The target is the bacterial endodeoxyribonuclease RusA, an enzyme that resolves Holliday junctions in DNA. Its sequence is: MRNFIFEIDPVAKPRMVRSDKWKKRHVTDHYWAFKDLFRLQANKYGLKTLPDSIEYLIFVIPMPESWSQKKKVAYEGKPHKQRPDLDNFTKSFFDCLCEEDDSYIWQIRNLSKMWGYTGKILIGTND

The binder is a nanobody, starting from this sequence: QVQLVESGGGLVQPGRSLRLSCAASGYNISDTVMAWYRQAPGKQRELVASITRSGSPTYADSVKGRFTISRDNGKNTVYLQMNSLKPEDTAVYYCNVPKKGYWGQGTQVTVSS

Here is the predicted structure of the unmutated complex.
Amino acid sequence: MRNFIFEIDPVAKPRMVRSDKWKKRHVTDHYWAFKDLFRLQANKYGLKTLPDSIEYLIFVIPMPESWSQKKKVAYEGKPHKQRPDLDNFTKSFFDCLCEEDDSYIWQIRNLSKMWGYTGKILIGTND
Amino acid sequence: QVQLVESGGGLVQPGRSLRLSCAASGYNISDTVMAWYRQAPGKQRELVASITRSGSPTYADSVKGRFTISRDNGKNTVYLQMNSLKPEDTAVYYCNVPKKGYWGQGTQVTVSS
């Protein structure tokens, strides 16, 4: 089991809708910078290709600064049950490591998103 | 008003060293990833180094072992120590806050005999 901790805020793959086309540059720049950072850290860890089975892929979403400390204590480690959707975080992850072909990946055992004090992406692999 | 101001660029011979600084104002860098990018003429901007909130650095393969990124949160400043410079390192170097899309004006580094 190889375990990887990426100390970066998860960014979900943006949806291109007609109303957002003129604002696309800022959203695209943020997503592009996220992919740059993720890929650089993945290269540092030697995680260049994914195995066909992933033991866990966990997105730790930073709690909003506007939340009270009482709310933050209550929600740390709890399921993140709001937008962005889990599948859009998963798509951003695959865009980073499997941009051309991810059809060989048949299993992700623990795919989840949760609240945390700082943003992280946690990955476990059996290779 | 957020400002990132790079300094320390110049013209140097191959094999020499330069230290770049990026001083931030109007934004506290201690809570975010910081990055250095570079852009050579006619090329796309490329990520050269990043440093996490906890101080863990990561480098592009082309600069590993030669460049060192560091941060001094007390001075709200990020650094890039560039050793063993090569002509291929010639570019404008930019400091960046990736989460916010803040960029500095850039500092020119030219490595030429």

The site is a helical stretch of the target, including D36, L37, L40 and K44, together with nearby loops carrying E7, D9 and T118. Numbering is sequential along each chain, not an antibody scheme. Structures and outcomes alike are computed rather than measured, with effects on binding predicted from modelled interfaces.

Every edit is to the binder, and each variant is built on the running best and compared with it. The starting design holds that role first.

## Variant 1: positions 50, 52 and 98

Q: What happens with S50D and T52Y in CDR2, together with P98Q in CDR3?

A: The predicted effect is strongly negative, and the variant has no reliable placement on the target. Originally, S50 grazes the target's L37 and L40, T52 hydrogen-bonds to its E7, and P98 rests against its L37. A charge beside leucines, a bulky ring or a polar replacement for proline could each be responsible.

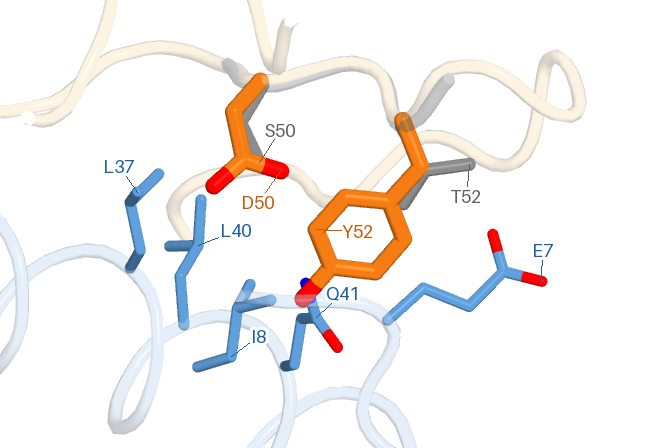
T52Y and S50D, laid onto the earlier pose near target E7, L37 and L40, with old side chains gray, new ones orange and target residues blue. Only one of the repeated predictions is pictured each time, with dashes for its possible hydrogen bonds; some don't hold up in repeat predictions, and the text doesn't count them.

## Variant 2: position 52

Q: How does T52H fare in CDR2?

A: The modelled interface deteriorates. Histidine still touches the target's E7 but loses threonine's hydrogen bond to it. The binder's R53 also lets go of target T118 and G119, and its S56 of target K44, while its K99 gains contact with target H30. The small hydroxyl side chain probably seats this loop better than a ring.

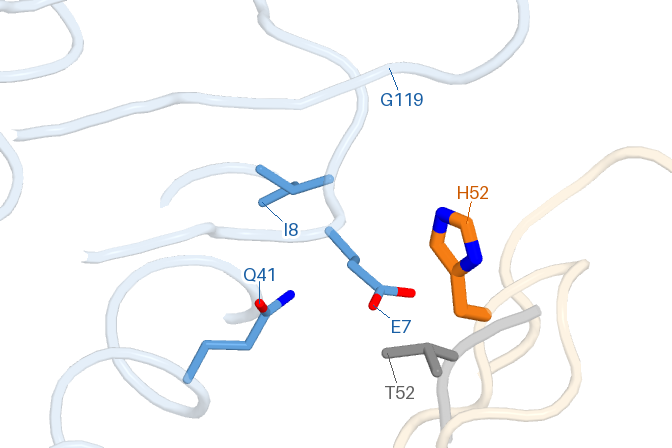
T52H with target E7, I8, Q41 and G119.

## Variant 3: position 57

Q: What does P57A do in CDR2?

A: Its predicted effect is negative. Alanine keeps the backbone hydrogen bond to the target's K44, so the contacts do not explain the result. Proline restricts backbone motion and may help hold the loop in shape.

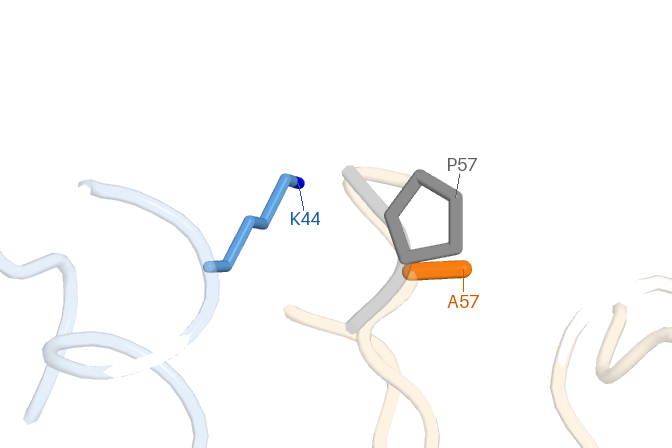
P57A with target K44.

## Variant 4: position 33

Q: What follows from V33L in CDR1?

A: The modelled interface deteriorates sharply, leaving no dependable pose. Valine lies against the target's L37. Leucine is also hydrophobic but reaches farther, which this particular design may not accommodate. Without a pose, that remains a guess.

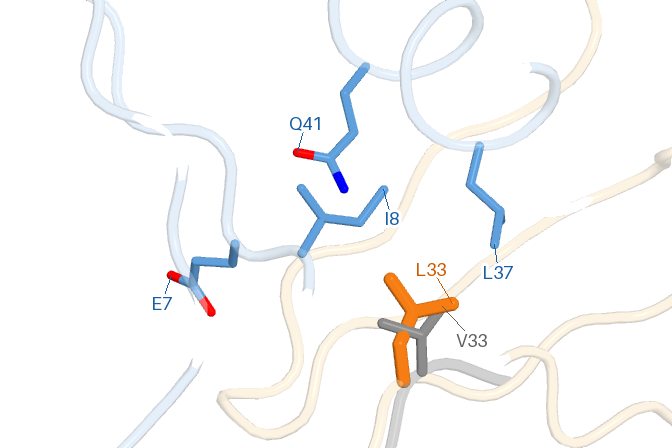
V33L with target E7, I8, L37 and Q41.

## Variant 5: positions 33, 50 and 56

Q: What if V33L comes with S50L and S56A in CDR2?

A: The predicted effect is strongly negative, and the binder's placement is uncertain. The edits add bulk beside the target's L37 and remove the hydroxyl that bonds to its K44. Since V33L alone already unsettles this design, little can be learned about the other two.

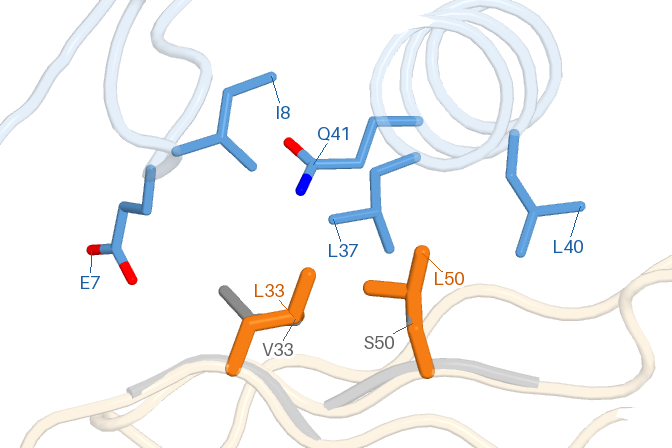
S50L and V33L, laid onto the earlier pose near target I8, L37 and L40.

## Variant 6: positions 56, 58 and 99

Q: How do S56N and T58A in CDR2 fare with K99R in CDR3?

A: The modelled interface improves greatly, and all three edits enter the running best. N56 keeps the hydrogen bond to the target's K44 and adds one to its Y45, plausibly because an amide reaches farther than serine's hydroxyl. A58 fits against target L40, Q41 and K44 as threonine did, and R99 preserves the salt bridge to target D9. The binder's R53 gives up its own bridge to D9 and gains a hydrogen bond to target T118. No single edit can be given the credit.

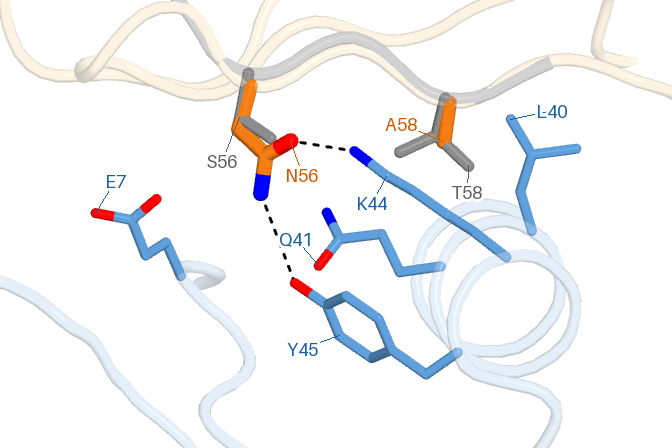
T58A and S56N with target L40, Q41, K44 and Y45.

## Variant 7: positions 50, 53 and 98

Q: What comes of S50G and R53K in CDR2, plus P98M in CDR3?

A: There is a large negative predicted effect. G50, like serine, only brushes the target's helix. K53 pairs with target D9 in place of arginine's contacts with T118 and G119. M98 extends from target L37 to I8 and A33, while the binder's A58 loses target Q41. Added flexibility from introducing glycine and removing proline might be the cost, but the edits cannot be separated.

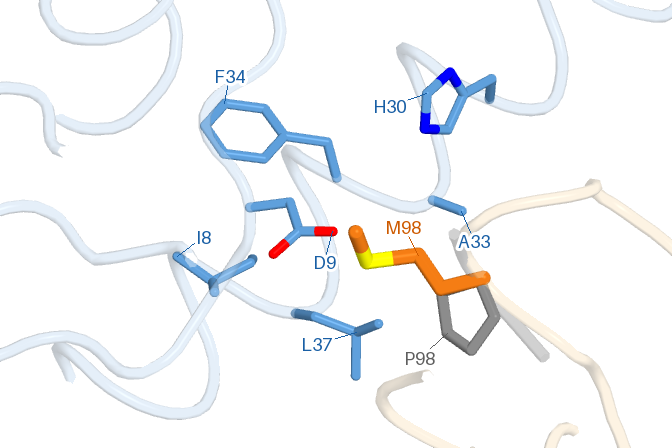
P98M with target I8, A33 and L37 among its neighbours.

## Variant 8: position 98

Q: What does P98Y do in CDR3?

A: The predicted effect is neutral, so proline stays. Tyrosine keeps the target's L37, spreads across I8, D9, A33 and F34, and hydrogen-bonds to the backbone of D9. The binder's S50 and R99 also gain packing. However, hydrogen bonds from binder Y37 to target D36 and from binder R53 to target T118 disappear. Gains and losses seem to cancel.

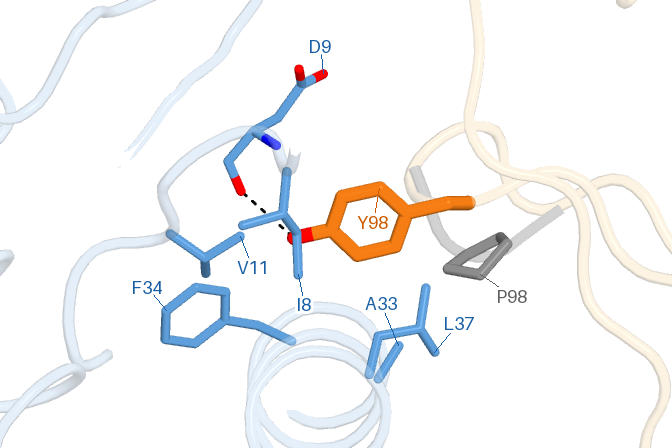
P98Y with target I8, D9, A33, F34 and L37.

## Variant 9: position 98

Q: How does P98I fare at the same position?

A: The modelled interface deteriorates markedly. Isoleucine, like proline, touches only the target's L37, while the binder's Y37, R53 and N56 lose hydrogen bonds to target D36, T118 and K44, respectively. The branched side chain may shift the binder without offering tyrosine's compensating contacts.

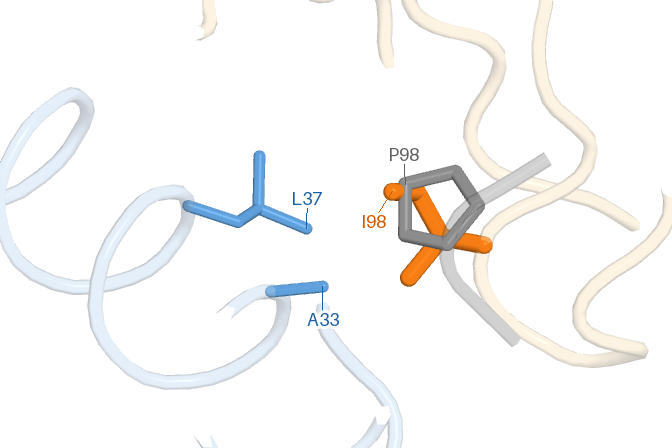
P98I with target A33 and L37.

## Variant 10: positions 54, 56 and 58

Q: What is the outcome of S54F, N56L and A58R, all in CDR2?

A: The predicted effect is heavily negative, with no trustworthy pose. Phenylalanine and leucine cannot make the side-chain hydrogen bonds that S54 offers the target's E7 and N56 offers its K44 and Y45. Arginine also brings bulk and positive charge close to target K44. Any of these could contribute.

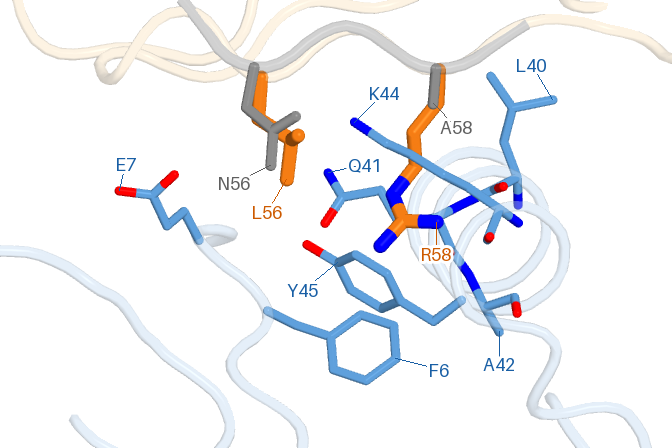
A58R and N56L, laid onto the earlier pose near target L40, Q41, K44 and Y45.

## Variant 11: positions 57, 58 and 98

Q: What about P57Y and A58Q in CDR2, combined with P98L in CDR3?

A: The modelled interface deteriorates severely, and no convincing arrangement emerges. The variant removes prolines that meet the target's K44 and L37, and lengthens the side chain facing its L40 and Q41. Looser loops and crowding are both plausible causes.

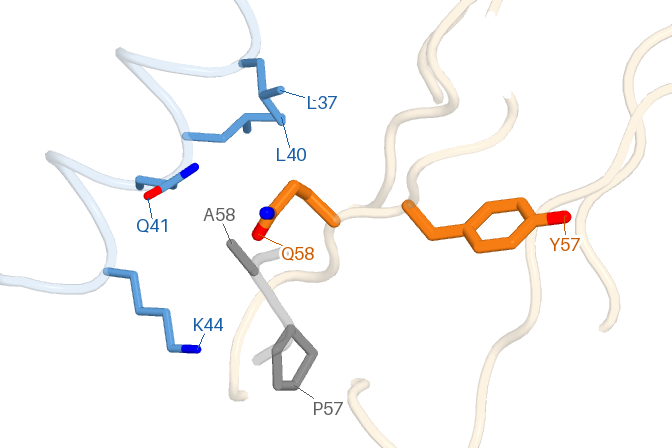
A58Q and P57Y with target L37, L40, Q41 and K44.

## Variant 12: position 53

Q: What does R53A do in CDR2?

A: The predicted effect is positive, and the edit joins the running best. Alanine makes no lasting target contact, giving up arginine's hold on T118 and G119, and the binder's A58 loses target K44. In exchange, the target's E65 gains a hydrogen bond from binder Y27 and salt bridges from binder R99 and K100. Removing the long side chain may let the binder settle toward this acidic residue, a trade that appears worthwhile.

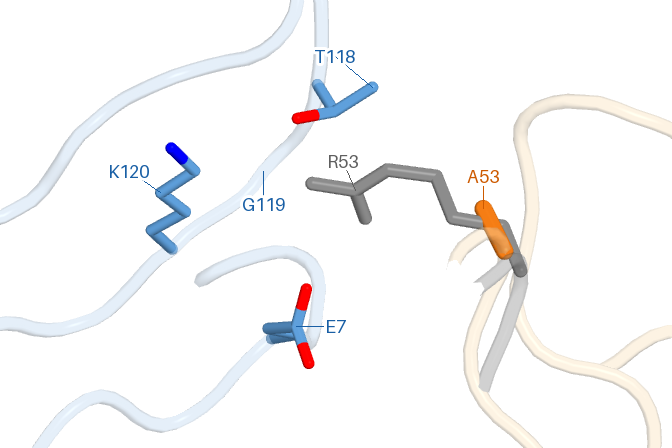
R53A with target E7, T118, G119 and K120.

## Variant 13: position 31

Q: What follows from D31N in CDR1?

A: The modelled interface is essentially unchanged, and the edit is not kept. Both aspartate and asparagine only skim the target's T118, so the charge at this peripheral position seems to matter little.

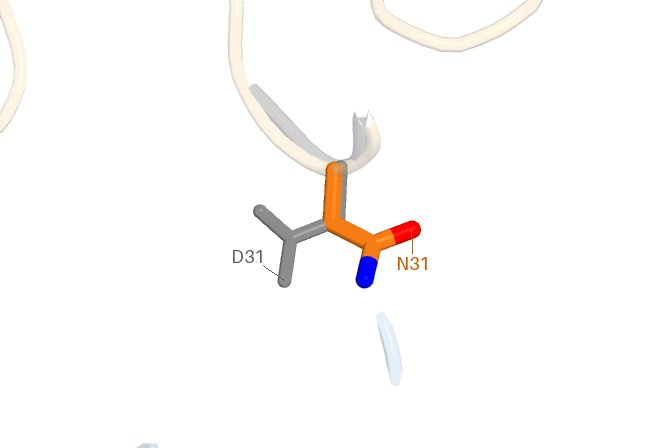
D31N, with no target residue close enough to be drawn.

## Variant 14: position 33

Q: How does V33L fare on the current running best?

A: This time the predicted effect is neutral, and valine stays. Leucine keeps the target's L37 but loses the contact valine now has with its I8, and binder Y37 loses its hydrogen bond to target D36. The same edit was very damaging in the starting design. The edits adopted since may have anchored the binder well enough to tolerate it.

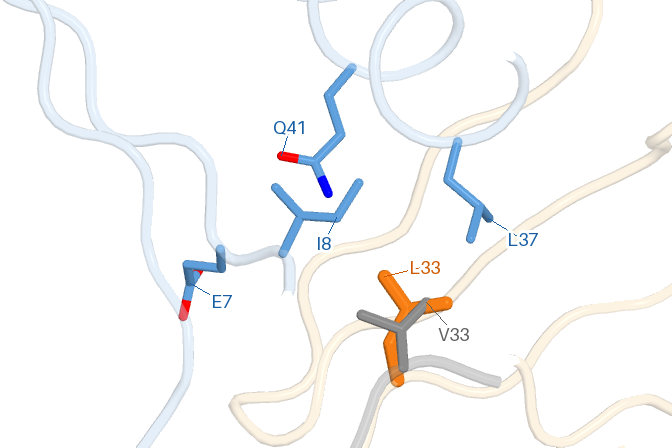
V33L on the current running best, with target E7, I8, L37 and Q41.

## Variant 15: position 33

Q: What does V33I do there?

A: The modelled interface holds about level, so the running best stands. Isoleucine also keeps the target's L37 and drops its I8. In this design, any of these three aliphatic side chains seems adequate, and the extra carbon brings no evident benefit.

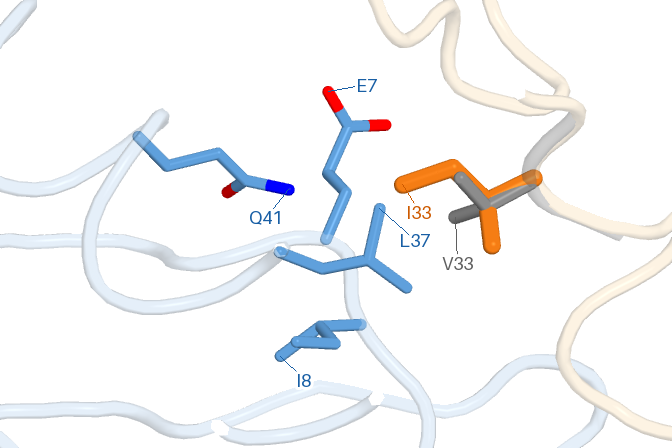
V33I with target E7, I8, L37 and Q41.

## Variant 16: position 50

Q: What is the result of S50W in CDR2?

A: A large negative effect is predicted, and the binder finds no reliable pose. Serine makes only light contact with the target's L37 and L40, but that need not mean there is a cavity to fill. Tryptophan is probably too large for the space.

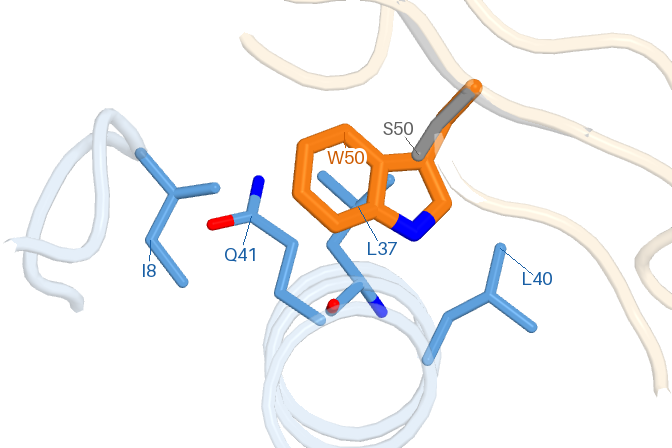
S50W, laid onto the earlier pose near target I8, L37, L40 and Q41.

## Variant 17: position 98

Q: How does P98L fare alone in CDR3?

A: The modelled interface deteriorates. Leucine keeps the target's L37, adds I8, H30, A33 and F34, and forms a backbone hydrogen bond to H30. Yet binder Y37 loses its bond to target D36, and binder A58 swaps target Q41 for K44. As with tyrosine and isoleucine, replacing proline appears to disturb the fit elsewhere, and here wider contact does not make up for it.

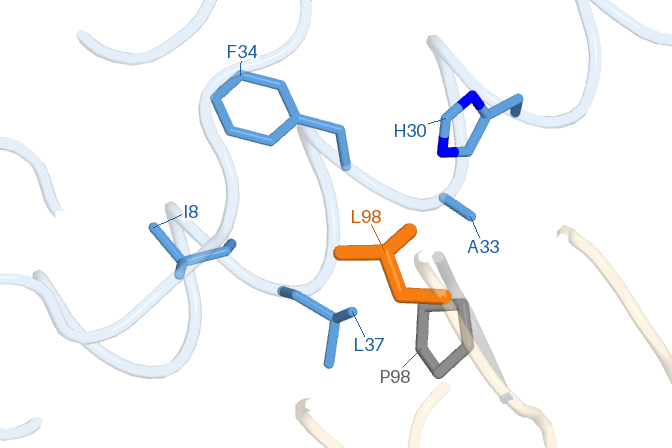
P98L with target I8, H30, A33, F34 and L37.

## Variant 18: positions 58, 59 and 99

Q: What happens with A58V and Y59I in CDR2, together with R99K in CDR3?

A: The predicted effect is strongly negative. V58 adds the target's K44 to its contacts, I59 grazes target L40 as tyrosine did, and binder Y37 gains packing against target D36. K99 keeps the salt bridge to target D9 but not to E65, which also loses the binder's Y27 hydrogen bond and K100 salt bridge. Arginine's broad charged tip may span both acids better than lysine, though this variant does not isolate that edit.

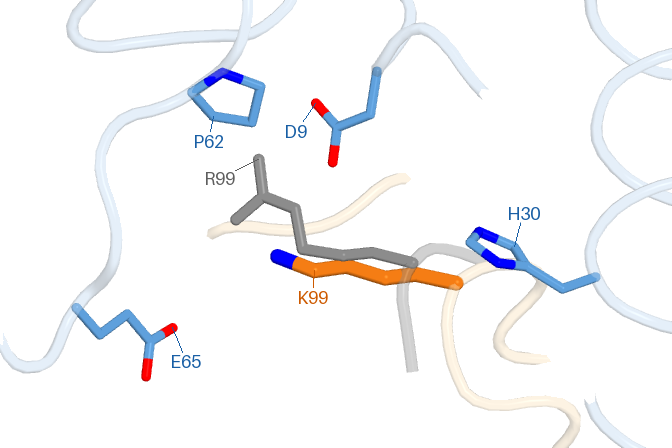
R99K with target D9, H30, P62 and E65.

## The overall best design

Variant 12 is the overall best. It carries R53A, S56N, T58A and K99R, and its confidently modelled interface is greatly improved over the start. Its sequence is: QVQLVESGGGLVQPGRSLRLSCAASGYNISDTVMAWYRQAPGKQRELVASITASGNPAYADSVKGRFTISRDNGKNTVYLQMNSLKPEDTAVYYCNVPRKGYWGQGTQVTVSS

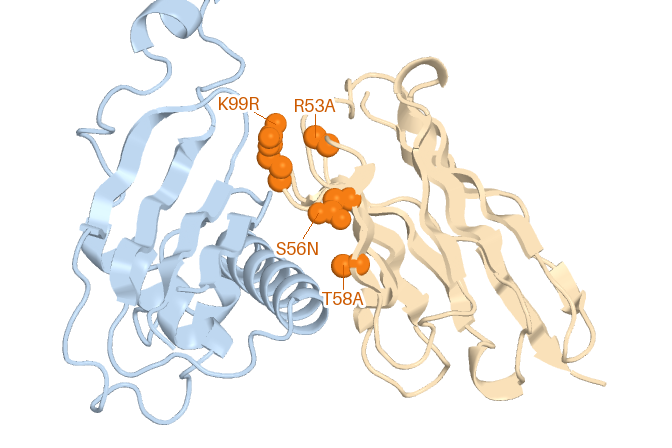
The whole final complex, with the target pale blue, the binder pale orange and the side chains that differ from the start as orange spheres.

## What this target wants

Against the target's helix, the predictions favor compact, mostly nonpolar side chains. The binder's V33, L47, A58 and P98 cover target L37 and L40, with a small serine at binder position 50 alongside. Leucine or isoleucine at position 33 is tolerated in the final design, though leucine is not in the starting one.

Around this patch, they favor polar partners. Binder T52 and S54 hydrogen-bond to target E7, N56 and the P57 backbone to target K44, and framework Y37 and D61 to target D36 and N43. Positive charge in CDR3 suits the target's acidic loops: R99 bridges D9 and E65, and binder K100 and Y27 also engage E65. Alanine is preferred to arginine at binder position 53, apparently because it allows those E65 contacts.

The predictions argue against bulk at binder position 50, histidine at 52, and replacing either proline, although tyrosine at 98 breaks even. Additional contacts are best judged together with whatever they displace elsewhere.